Scientist: A leucine on one of the target's helices lies right under the starting binder's helix. The target is a radical SAM core domain-containing protein from a marine sediment metagenome: MTQSKLSVAEIFGPTLQGEGALAGQKTMFIRFAYCDGAGGGWCRWCDSLYAVDPKNRSEWQFLDAQEVFDIVDLMAAEGCKHVTLTGGNPALYELGGLVKLLRSSRYTTHVETQGTVFRPWLLGCTTVTVSPKPPSAGECDVIRFMQFMEAMMNPMYPSRRLICKIVVDPSRDDDYDFARRIFSQYPRNVEKYLSALTLLTDDCGTLLERYRRLADRVVADPDFQDVGVLPQLHVVLWGHGRGV

The starting design is a 72-residue minibinder: EEPIDLSKEYFILTSWESHKRLVEEYKKNGATSFAARVKKSVDENGQKSLTFAKRILFENGEEKEINVKLIL

Here is the predicted structure of the unmutated complex.
């Protein structure tokens, strides 16, 4: 029996999720290699190019689902029961086998994806965080994103958390307006989060100022119901480190 | 079973169970958090291994970095 290989940029943790609805959650991370760029190229401010640019493939690992599971299970060491599938774009891979292994061992599975590639295994995950590309990152294929969300809002799978998280540059109205327009398309059972964009050159004070500006705007905006606003917690705590 | 020498910063292990024992020994000695990054490698003879670069935090606030090579 032939097992499919997965391109894995890194496996790391346990650590804290720094963004979105799960901010502060202790989790293992599996970062899959390569990102499809949502039809418009990679995000202009991508902080994970080491995982998405194929020129780095010599640093990537080619593992089957069982190998990935064994590594994660060992590293978690009964001290962490959360696993976050991230990347690049993990939806580029057939992860049904891996998700089944994780769930059979009572791991809670979380996915971070761009909302451009749907695969049925996404419906088997505990949470799916979808991050459409804002204007500051480049061009977003909104039609593909809406089709992805429609597939995820499957009434046959009612217990899964579906989260829309948008990174915005607080100095750009077009990023903010994009988030308002996207969030207005979905009911309250789609959880909604904003993160203030952080640049590699930002110190903690600059990061907090961007967060404050975004938070003030959201608090004052009656169109934003049930929207969470968070900084990138891992950057606040540990700076711009790889694998933190 | 042999005692584990926690003063070492590099470990070469031949079983998953030995790696679990190492983690448990650190827990007995005050470790509260383990963060690691792993890479898989294959040597020129086809021997596969996993290398764990571990950062260990202790309840007294100290931290230690170790490398663990697990021969598959």
């Amino acid at each position: 029996m032939t097992q499919s290989k997965l391109s894995v940029a890194e496996i790391f943790g346990p650590t804290l999720q720094g963004e979105g609805a799960l901010a502060g959650q202790k989790t293992m991370f599996i970062r899959f290699a390569y990102c499809d760029g949502a039809g418009g190229g990679w995000c202009r401010w991508c902080d994970s190019l080491y995982a998405v640019d194929p020129k780095n493939r010599s640093e990537w690992q080619f593992l089957d689902a069982q190998e990935v599971f064994d590594i994660v299970d060992l590293m978690a060491a009964e001290g962490c029961k959360h696993v976050t599938l991230t990347g690049g774009n993990p939806a580029l891979y057939e992860l049904g086998g891996l998700v089944k292994l994780l769930r059979s061992s009572r791991y809670t599975t979380h996915v971070e994806t761009q909302g451009t590639v749907f695969r049925p295994w996404l419906l088997g995950c505990t949470t799916v965080t979808v991050s459409p590309k804002p204007p500051s990152a480049g061009e977003c294929d909104v039609i593909r994103f809406m089709q992805f969300m429609e597939a995820m809002m499957n009434p046959m799978y009612p217990s899964r958390r579906l989260i829309c998280k948008i990174v915005v540059d607080p100095s750009r109205d077009d990023d903010y307006d994009f988030a308002r327009r996207i969030f207005s398309q979905y009911p309250r059972n789609v959880e909604k989060y904003l993160s203030a964009l952080t640049l590699l050159t930002d110190d903690c004070g600059t990061l907090l100022e961007r967060y404050r500006r975004l938070a003030d705007r959201v608090v004052a905006d009656p169109d934003f119901q049930d929207v969470g606003v968070l900084p990138q917690l891992h950057v606040v705590l540990w700076g711009h480190g790889r694998g933190v | 079973e042999e005692p584990i020498d926690l003063s070492k910063e590099y470990f070469i292990l031949t079983s998953w169970e030995s790696h679990k024992r190492l983690v448990e020994e650190y827990k007995k000695n005050g470790a509260t958090s383990f963060a690691a990054r792993v890479k898989k490698s294959v040597d020129e003879n086809g021997q596969k291994s996993l290398t764990f670069a571990k950062r260990i935090l202790f309840e007294n606030g100290e931290e230690k970095e170790i490398n663990v090579k697990l021969i598959l």

How do they meet?

Colleague: Every structure here is computed, and every verdict on binding comes from a prediction, not a measurement. That leucine is the target's Leu74, touched by the binder's Trp16, His19 and Phe52. Nearby, the binder's second strand pairs backbone to backbone with the target's strand at Ile11 and Gly13.

Scientist: What does the first trial, F34Q/R37I/K40E/F52Y, do?

Colleague: It is predicted to impair binding, and no reliable pose emerges. The binder's Arg37 and Lys40 had formed salt bridges with the target's Glu10 and Glu67, while Phe34 grazed Pro14 and Phe52 lay against Leu74 and Met75. Removing one positive charge and reversing another probably hurts, but no replacement is tested alone.

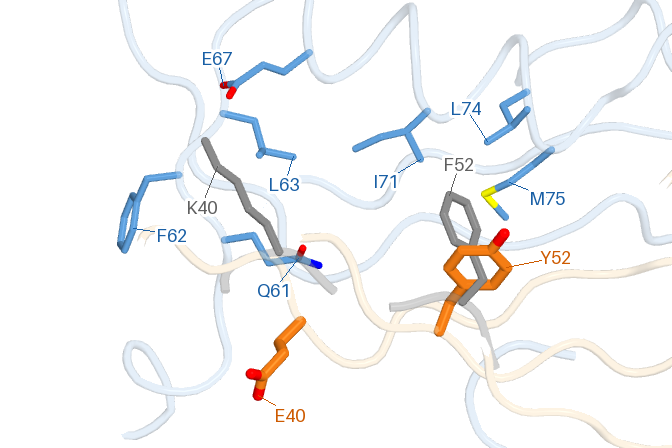
K40E and F52Y overlaid on the earlier pose, with old side chains gray, new ones orange and target residues, including Glu67 and Leu74, blue. Throughout, dashed lines are the polar contacts of just the one model drawn; the discussion ignores those that don't recur across predictions.

Scientist: And K27A alone?

Colleague: This is predicted to impair binding too. From the binder's helix, Lys27 hydrogen-bonded to the backbone of the target's Ala77. Alanine's side chain cannot do that, which may explain why the placement becomes uncertain.

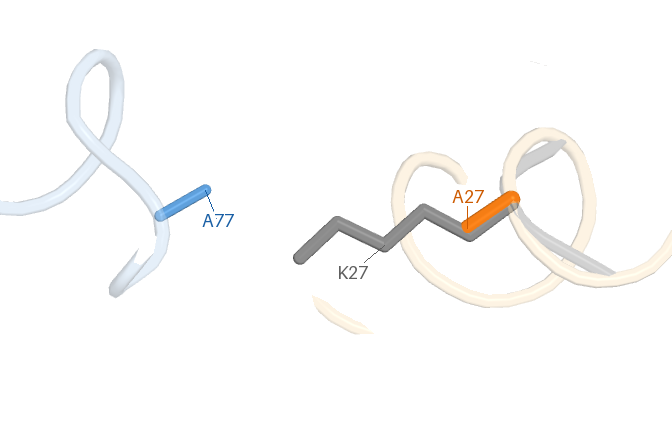
K27A overlaid on the earlier pose, beside the target's Ala77.

Scientist: What about K20R/K27Y/A36V?

Colleague: The trio is predicted to improve binding greatly and becomes the incumbent, the best design so far. In the binder's helix, Arg20 rests on the target's Leu74, where lysine had no steady contact. Tyr27 lies against Ala77 and hydrogen-bonds to Met75's backbone. In the strand, Val36 adds nonpolar contact with Met75 and pairs with Ile11, whereas Ala36 paired with Gly13.

The pose shifts: the binder's Val23 reaches Leu74 and Ser33 meets Gly13 and Pro14, while Arg37 loses Glu10 and Val38 loses its Ile11 pairing and Met75 contact. Better coverage of nonpolar surface is a plausible reason, though the credit is shared.

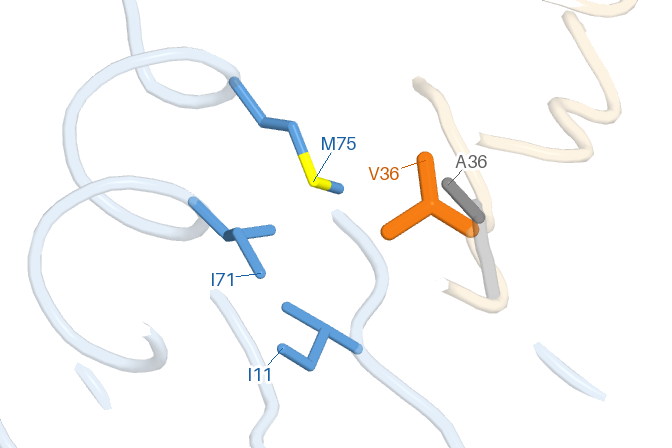
A36V with the old binder overlaid on the new pose, near the target's Ile11, Ile71 and Met75.

Scientist: How does W16Q/S33Q/R37Y/R55Q compare with that incumbent?

Colleague: It is predicted to impair binding severely, leaving no dependable pose. The binder's Trp16 had covered the target's Asp70 and Leu74, Ser33 fitted against Gly13 and Pro14, and Arg37 leaned on Gln61. Arg55, in the third strand, bonded to Glu10 and Arg242's backbone. Losing the broad ring or the salt bridge could each be costly.

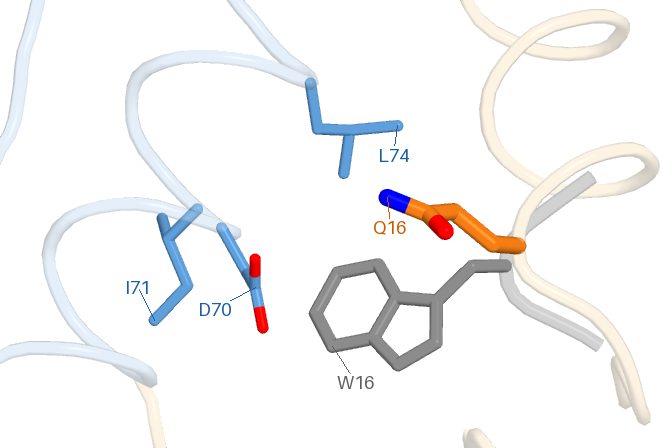
W16Q overlaid on the earlier pose, by the target's Asp70, Ile71 and Leu74.

Scientist: Next is K39S/K40V/L57I.

Colleague: Again the set is predicted to impair binding sharply, with no trustworthy pose. The binder's Lys39 only brushed the target's Ser58, and Leu57 touched Val244. Lys40, although near the like-charged Lys5, lay along Leu63 and paired with Glu67. Valine cannot keep that salt bridge, making it a suspect.

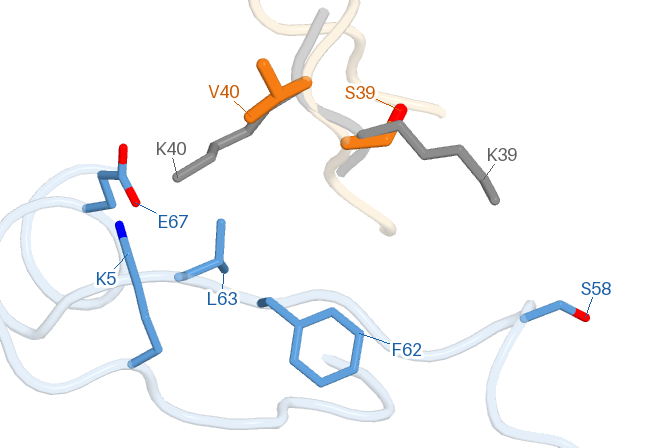
K40V and K39S overlaid on the earlier pose, near the target's Ser58, Leu63 and Glu67.

Scientist: What happens with V36L?

Colleague: That alone is predicted to impair binding greatly, and the pose is unresolved. The binder's Val36 touched the target's Met75 while its backbone paired with Ile11. Leucine reaches farther and favors strands less, so it may disturb a close fit.

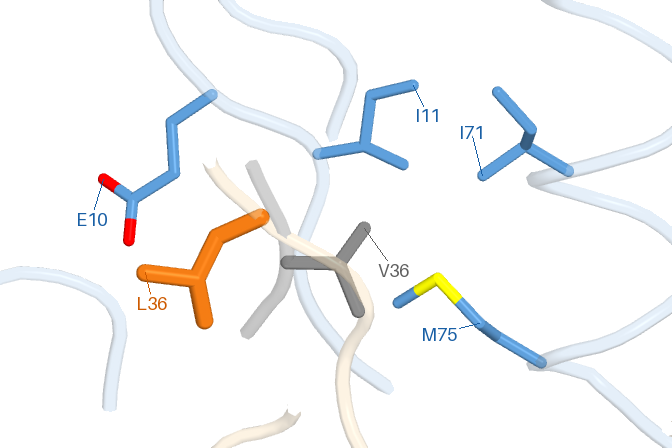
V36L overlaid on the earlier pose, among the target's Ile11, Ile71 and Met75.

Scientist: And Y27R/T32R/K54Y?

Colleague: The combination is predicted to impair binding. The binder's Arg27 keeps the hydrogen bond to the target's Met75 backbone but lacks tyrosine's contact with Ala77, and Ser33 loses Pro14. Arg32 reaches Trp238, where threonine only skimmed Pro14, and position 54 still just brushes Leu74. The lost packing may outweigh the gain.

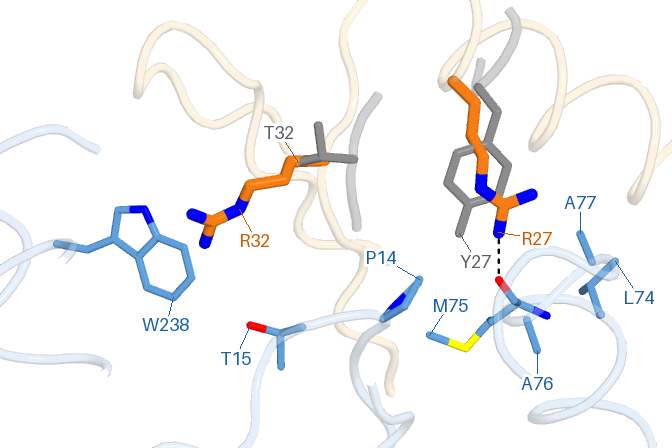
Y27R and T32R near the target's Met75, Ala77 and Trp238.

Scientist: What does F52P do?

Colleague: Proline is predicted to impair binding heavily, and no convincing pose remains. The binder's Phe52 rested on the target's Ile71. Proline removes both the aromatic ring and a backbone hydrogen-bond donor, so it may also distort the binder's third strand.

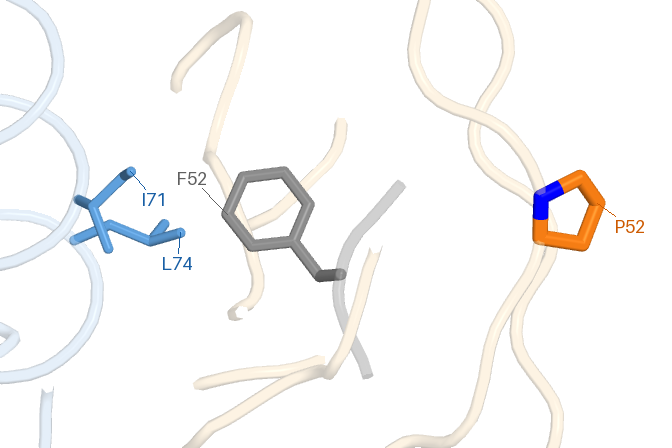
F52P overlaid on the earlier pose, beside the target's Ile71 and Leu74.

Scientist: The binder's Arg37 lies near the target's Arg242, a like charge. What about R37A?

Colleague: It is predicted to impair binding greatly. Alanine removes that repulsion but gives up contact with the target's Gln61, hardly reaching Ala9 and Trp60. The binder's Val38 gains Leu63 but loses its hydrogen bond to Gln61, and Arg55 loses Glu10. The long arginine seems to support the surrounding contacts.

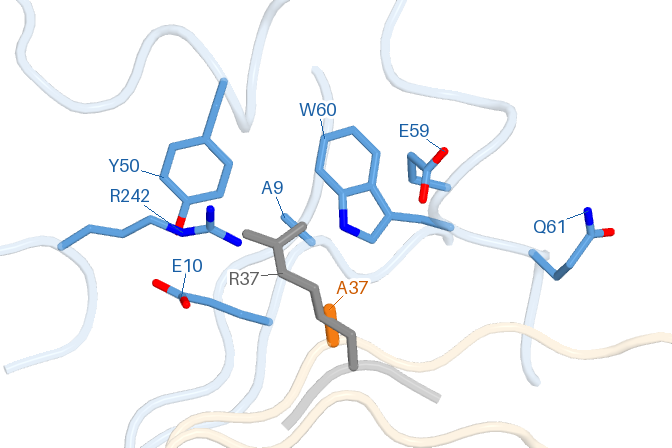
R37A near the target's Glu10, Gln61 and Arg242.

Scientist: How does Y27W fare?

Colleague: Tryptophan is predicted to impair binding by a wide margin. It lies against the target's Pro14 and Ala77 but loses the hydrogen bond to Met75. The binder's Lys39 gains Gln61, yet Ser33 leaves Gly13 and Pro14, and Arg55 leaves Glu10. Tyrosine's size and hydroxyl apparently suit this spot better.

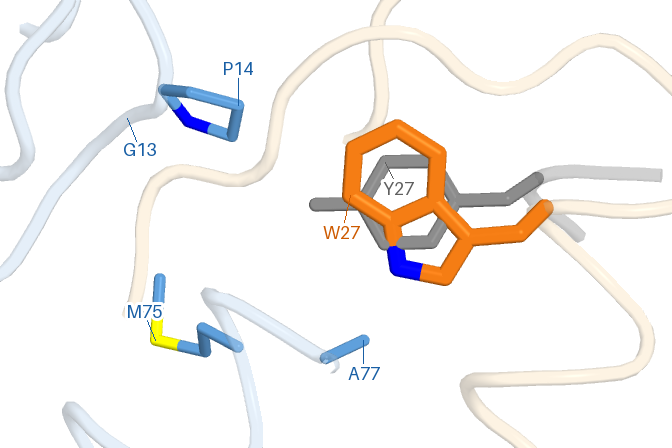
Y27W beside the target's Pro14, Met75 and Ala77.

Scientist: Now R20G/K39Q/F52L.

Colleague: These are predicted to impair binding drastically, with no settled pose. The binder's Arg20 and Phe52 had covered the target's Leu74 and Ile71, while Lys39 scarcely met Ser58. Glycine can loosen a helix and leucine offers less surface than phenylalanine, but their effects cannot be separated.

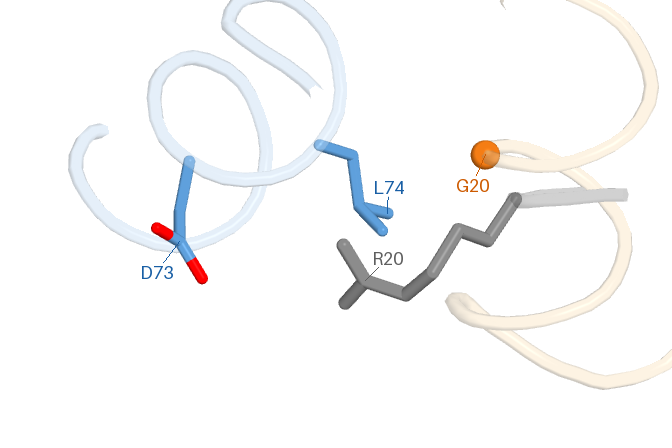
R20G near the target's Asp73 and Leu74.

Scientist: And F11Y/T32R/A35S/E65K?

Colleague: This set is predicted to improve binding, so it becomes the incumbent. In the binder's second strand, Arg32 hydrogen-bonds to the target's Thr15 and lies against Trp238. Ser35 hydrogen-bonds to Glu10, which alanine only grazed, and Lys40 moves away from the target's Lys5. Binder positions 11 and 65 make no steady contact before or after. The new polar bonds plausibly help, though neither is isolated.

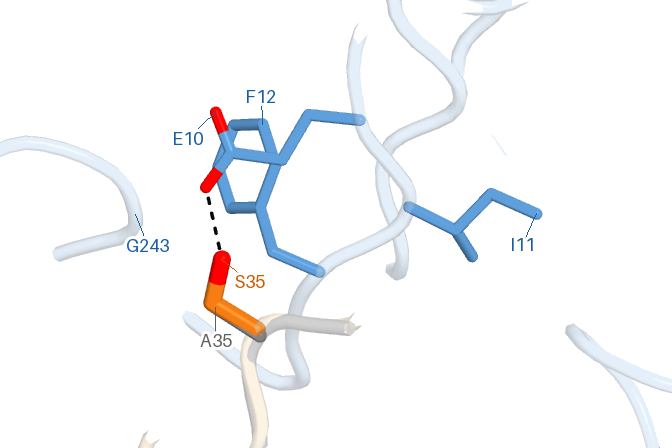
A35S beside the target's Glu10, Ile11, Phe12 and Gly243.

Scientist: What about E1M?

Colleague: It is predicted to leave binding essentially unchanged, and the incumbent stays. Neither side chain at this end of the binder steadily touches the target.

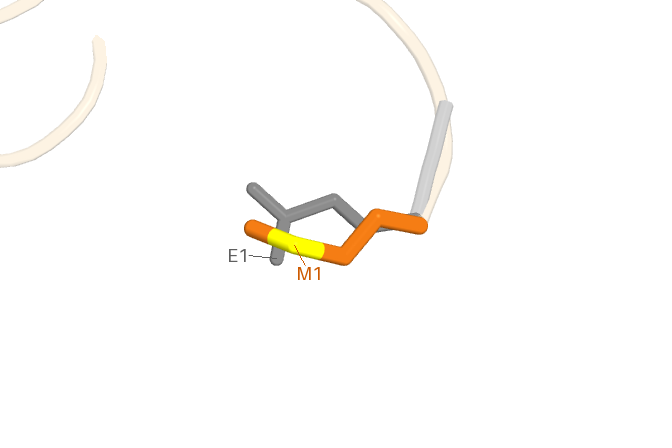
E1M, with no target residue close enough to draw.

Scientist: And L50T?

Colleague: Predicted binding stays about level, so it is not kept. The binder's Leu50 touched the target's Ile71 at the start, but now neither it nor threonine makes steady contact. Lys40 slips off Leu63 without evident cost.

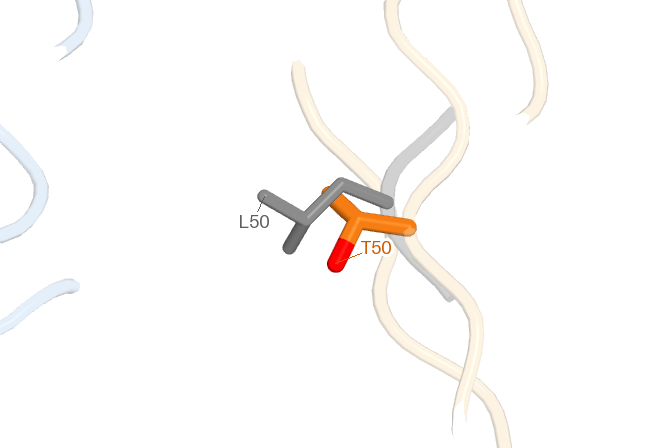
L50T, with no target residue near enough to show.

Scientist: What does V36I do?

Colleague: Isoleucine is predicted to impair binding greatly. It keeps the backbone pairing and Met75 contact and adds packing on the target's Ile11 and Ile71, while the binder's Lys40 nears Lys5 again. The contacts do not readily explain so large a drop. Since leucine also fares poorly, there may be room only for something valine-sized.

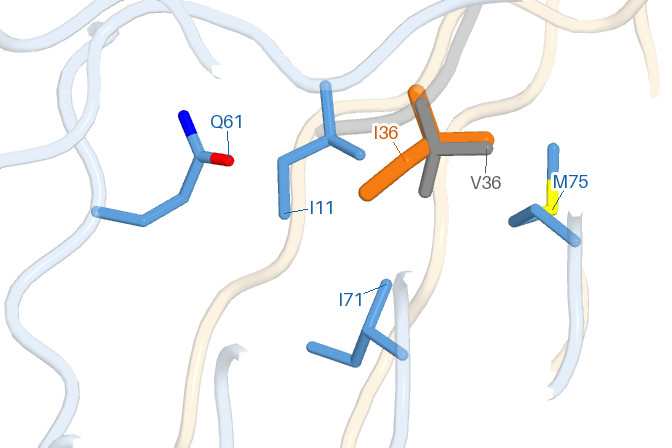
V36I among the target's Ile11, Gln61, Ile71 and Met75.

Scientist: Then R20K/Y27V/R32N?

Colleague: Together they are predicted to impair binding severely. The binder's Lys20 gains a salt bridge with the target's Glu78, where arginine now only grazed Leu74. But Val27 loses Pro14, Met75 and Ala77, and Asn32 gives up Thr15 and Trp238. Ser33 trades its packing for a hydrogen bond to Pro14's backbone, and Leu57 touches Val244. The shorter side chains at 27 and 32 probably lose more than is gained.

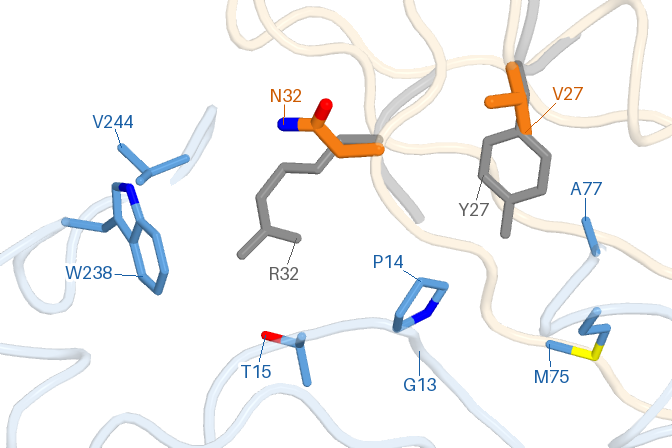
Y27V and R32N near the target's Pro14, Thr15, Ala77 and Trp238.

Scientist: And K54Y by itself?

Colleague: It is predicted to improve binding and becomes the incumbent. The contacts do not show why: in the binder's third strand, tyrosine only skims the target's Leu74 and Met75, as lysine did. Ser35 even loses Glu10, Arg37 loses a salt bridge with Glu59, and Lys40 approaches Lys5. With T32R and K54Y both appearing in gains, Y27R looks the likeliest cause of their earlier joint setback.

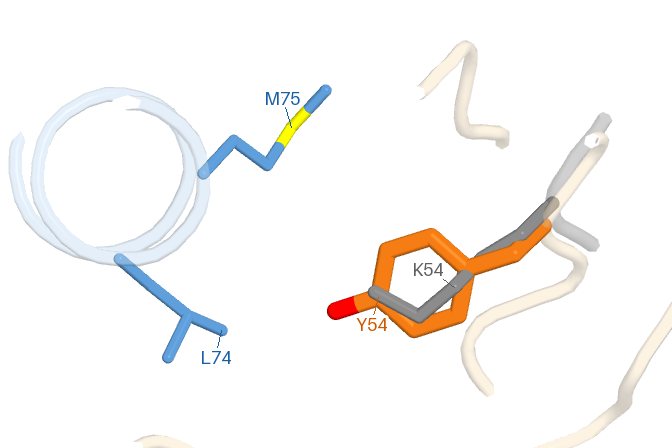
K54Y beside the target's Leu74 and Met75.

Scientist: Which design is best overall?

Colleague: This one, carrying F11Y/K20R/K27Y/T32R/A35S/A36V/K54Y/E65K: EEPIDLSKEYYILTSWESHRRLVEEYYKNGARSFSVRVKKSVDENGQKSLTFAYRILFENGEEKKINVKLIL

Its modelled interface is confident, and it is predicted to bind far better than the start.

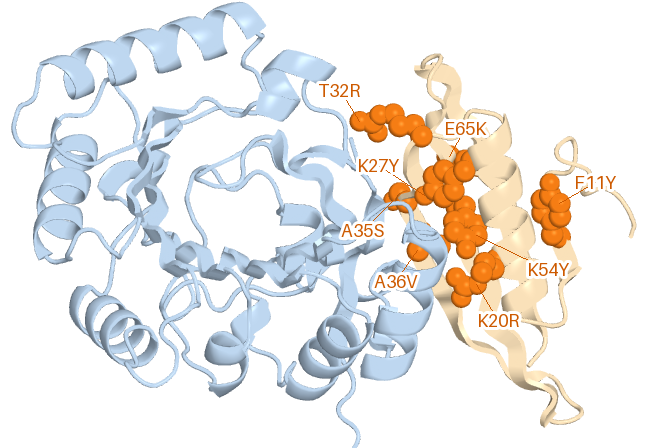
The final complex, with the target pale blue, the binder pale orange and side chains that differ from the start as orange spheres.

Scientist: So what does this target want from a binder?

Colleague: The predictions favor covering its nonpolar helix face while pairing with its strand. The binder's Trp16, His19, Arg20 and Val23 surround the target's Leu74, and Val38 and Phe52 cover Ile71. Binder positions 34 and 36 pair with Gly13 and Ile11, with a compact valine at 36 against Met75 and a small serine at 33 against Pro14. Tyrosine is favored at 27, where it both packs and hydrogen-bonds to the target's backbone, and also at 54, for unclear reasons.

Around that core, they favor long, positively charged binder side chains: Arg32 toward Thr15, Arg37 on Gln61, Lys40 toward Glu67 and Arg55 toward Arg242's backbone, though only Arg37 is tested alone. They argue against leucine or isoleucine at 36, alanine or tryptophan at 27, proline at 52, and trimming Arg37 to alanine just to remove a like charge.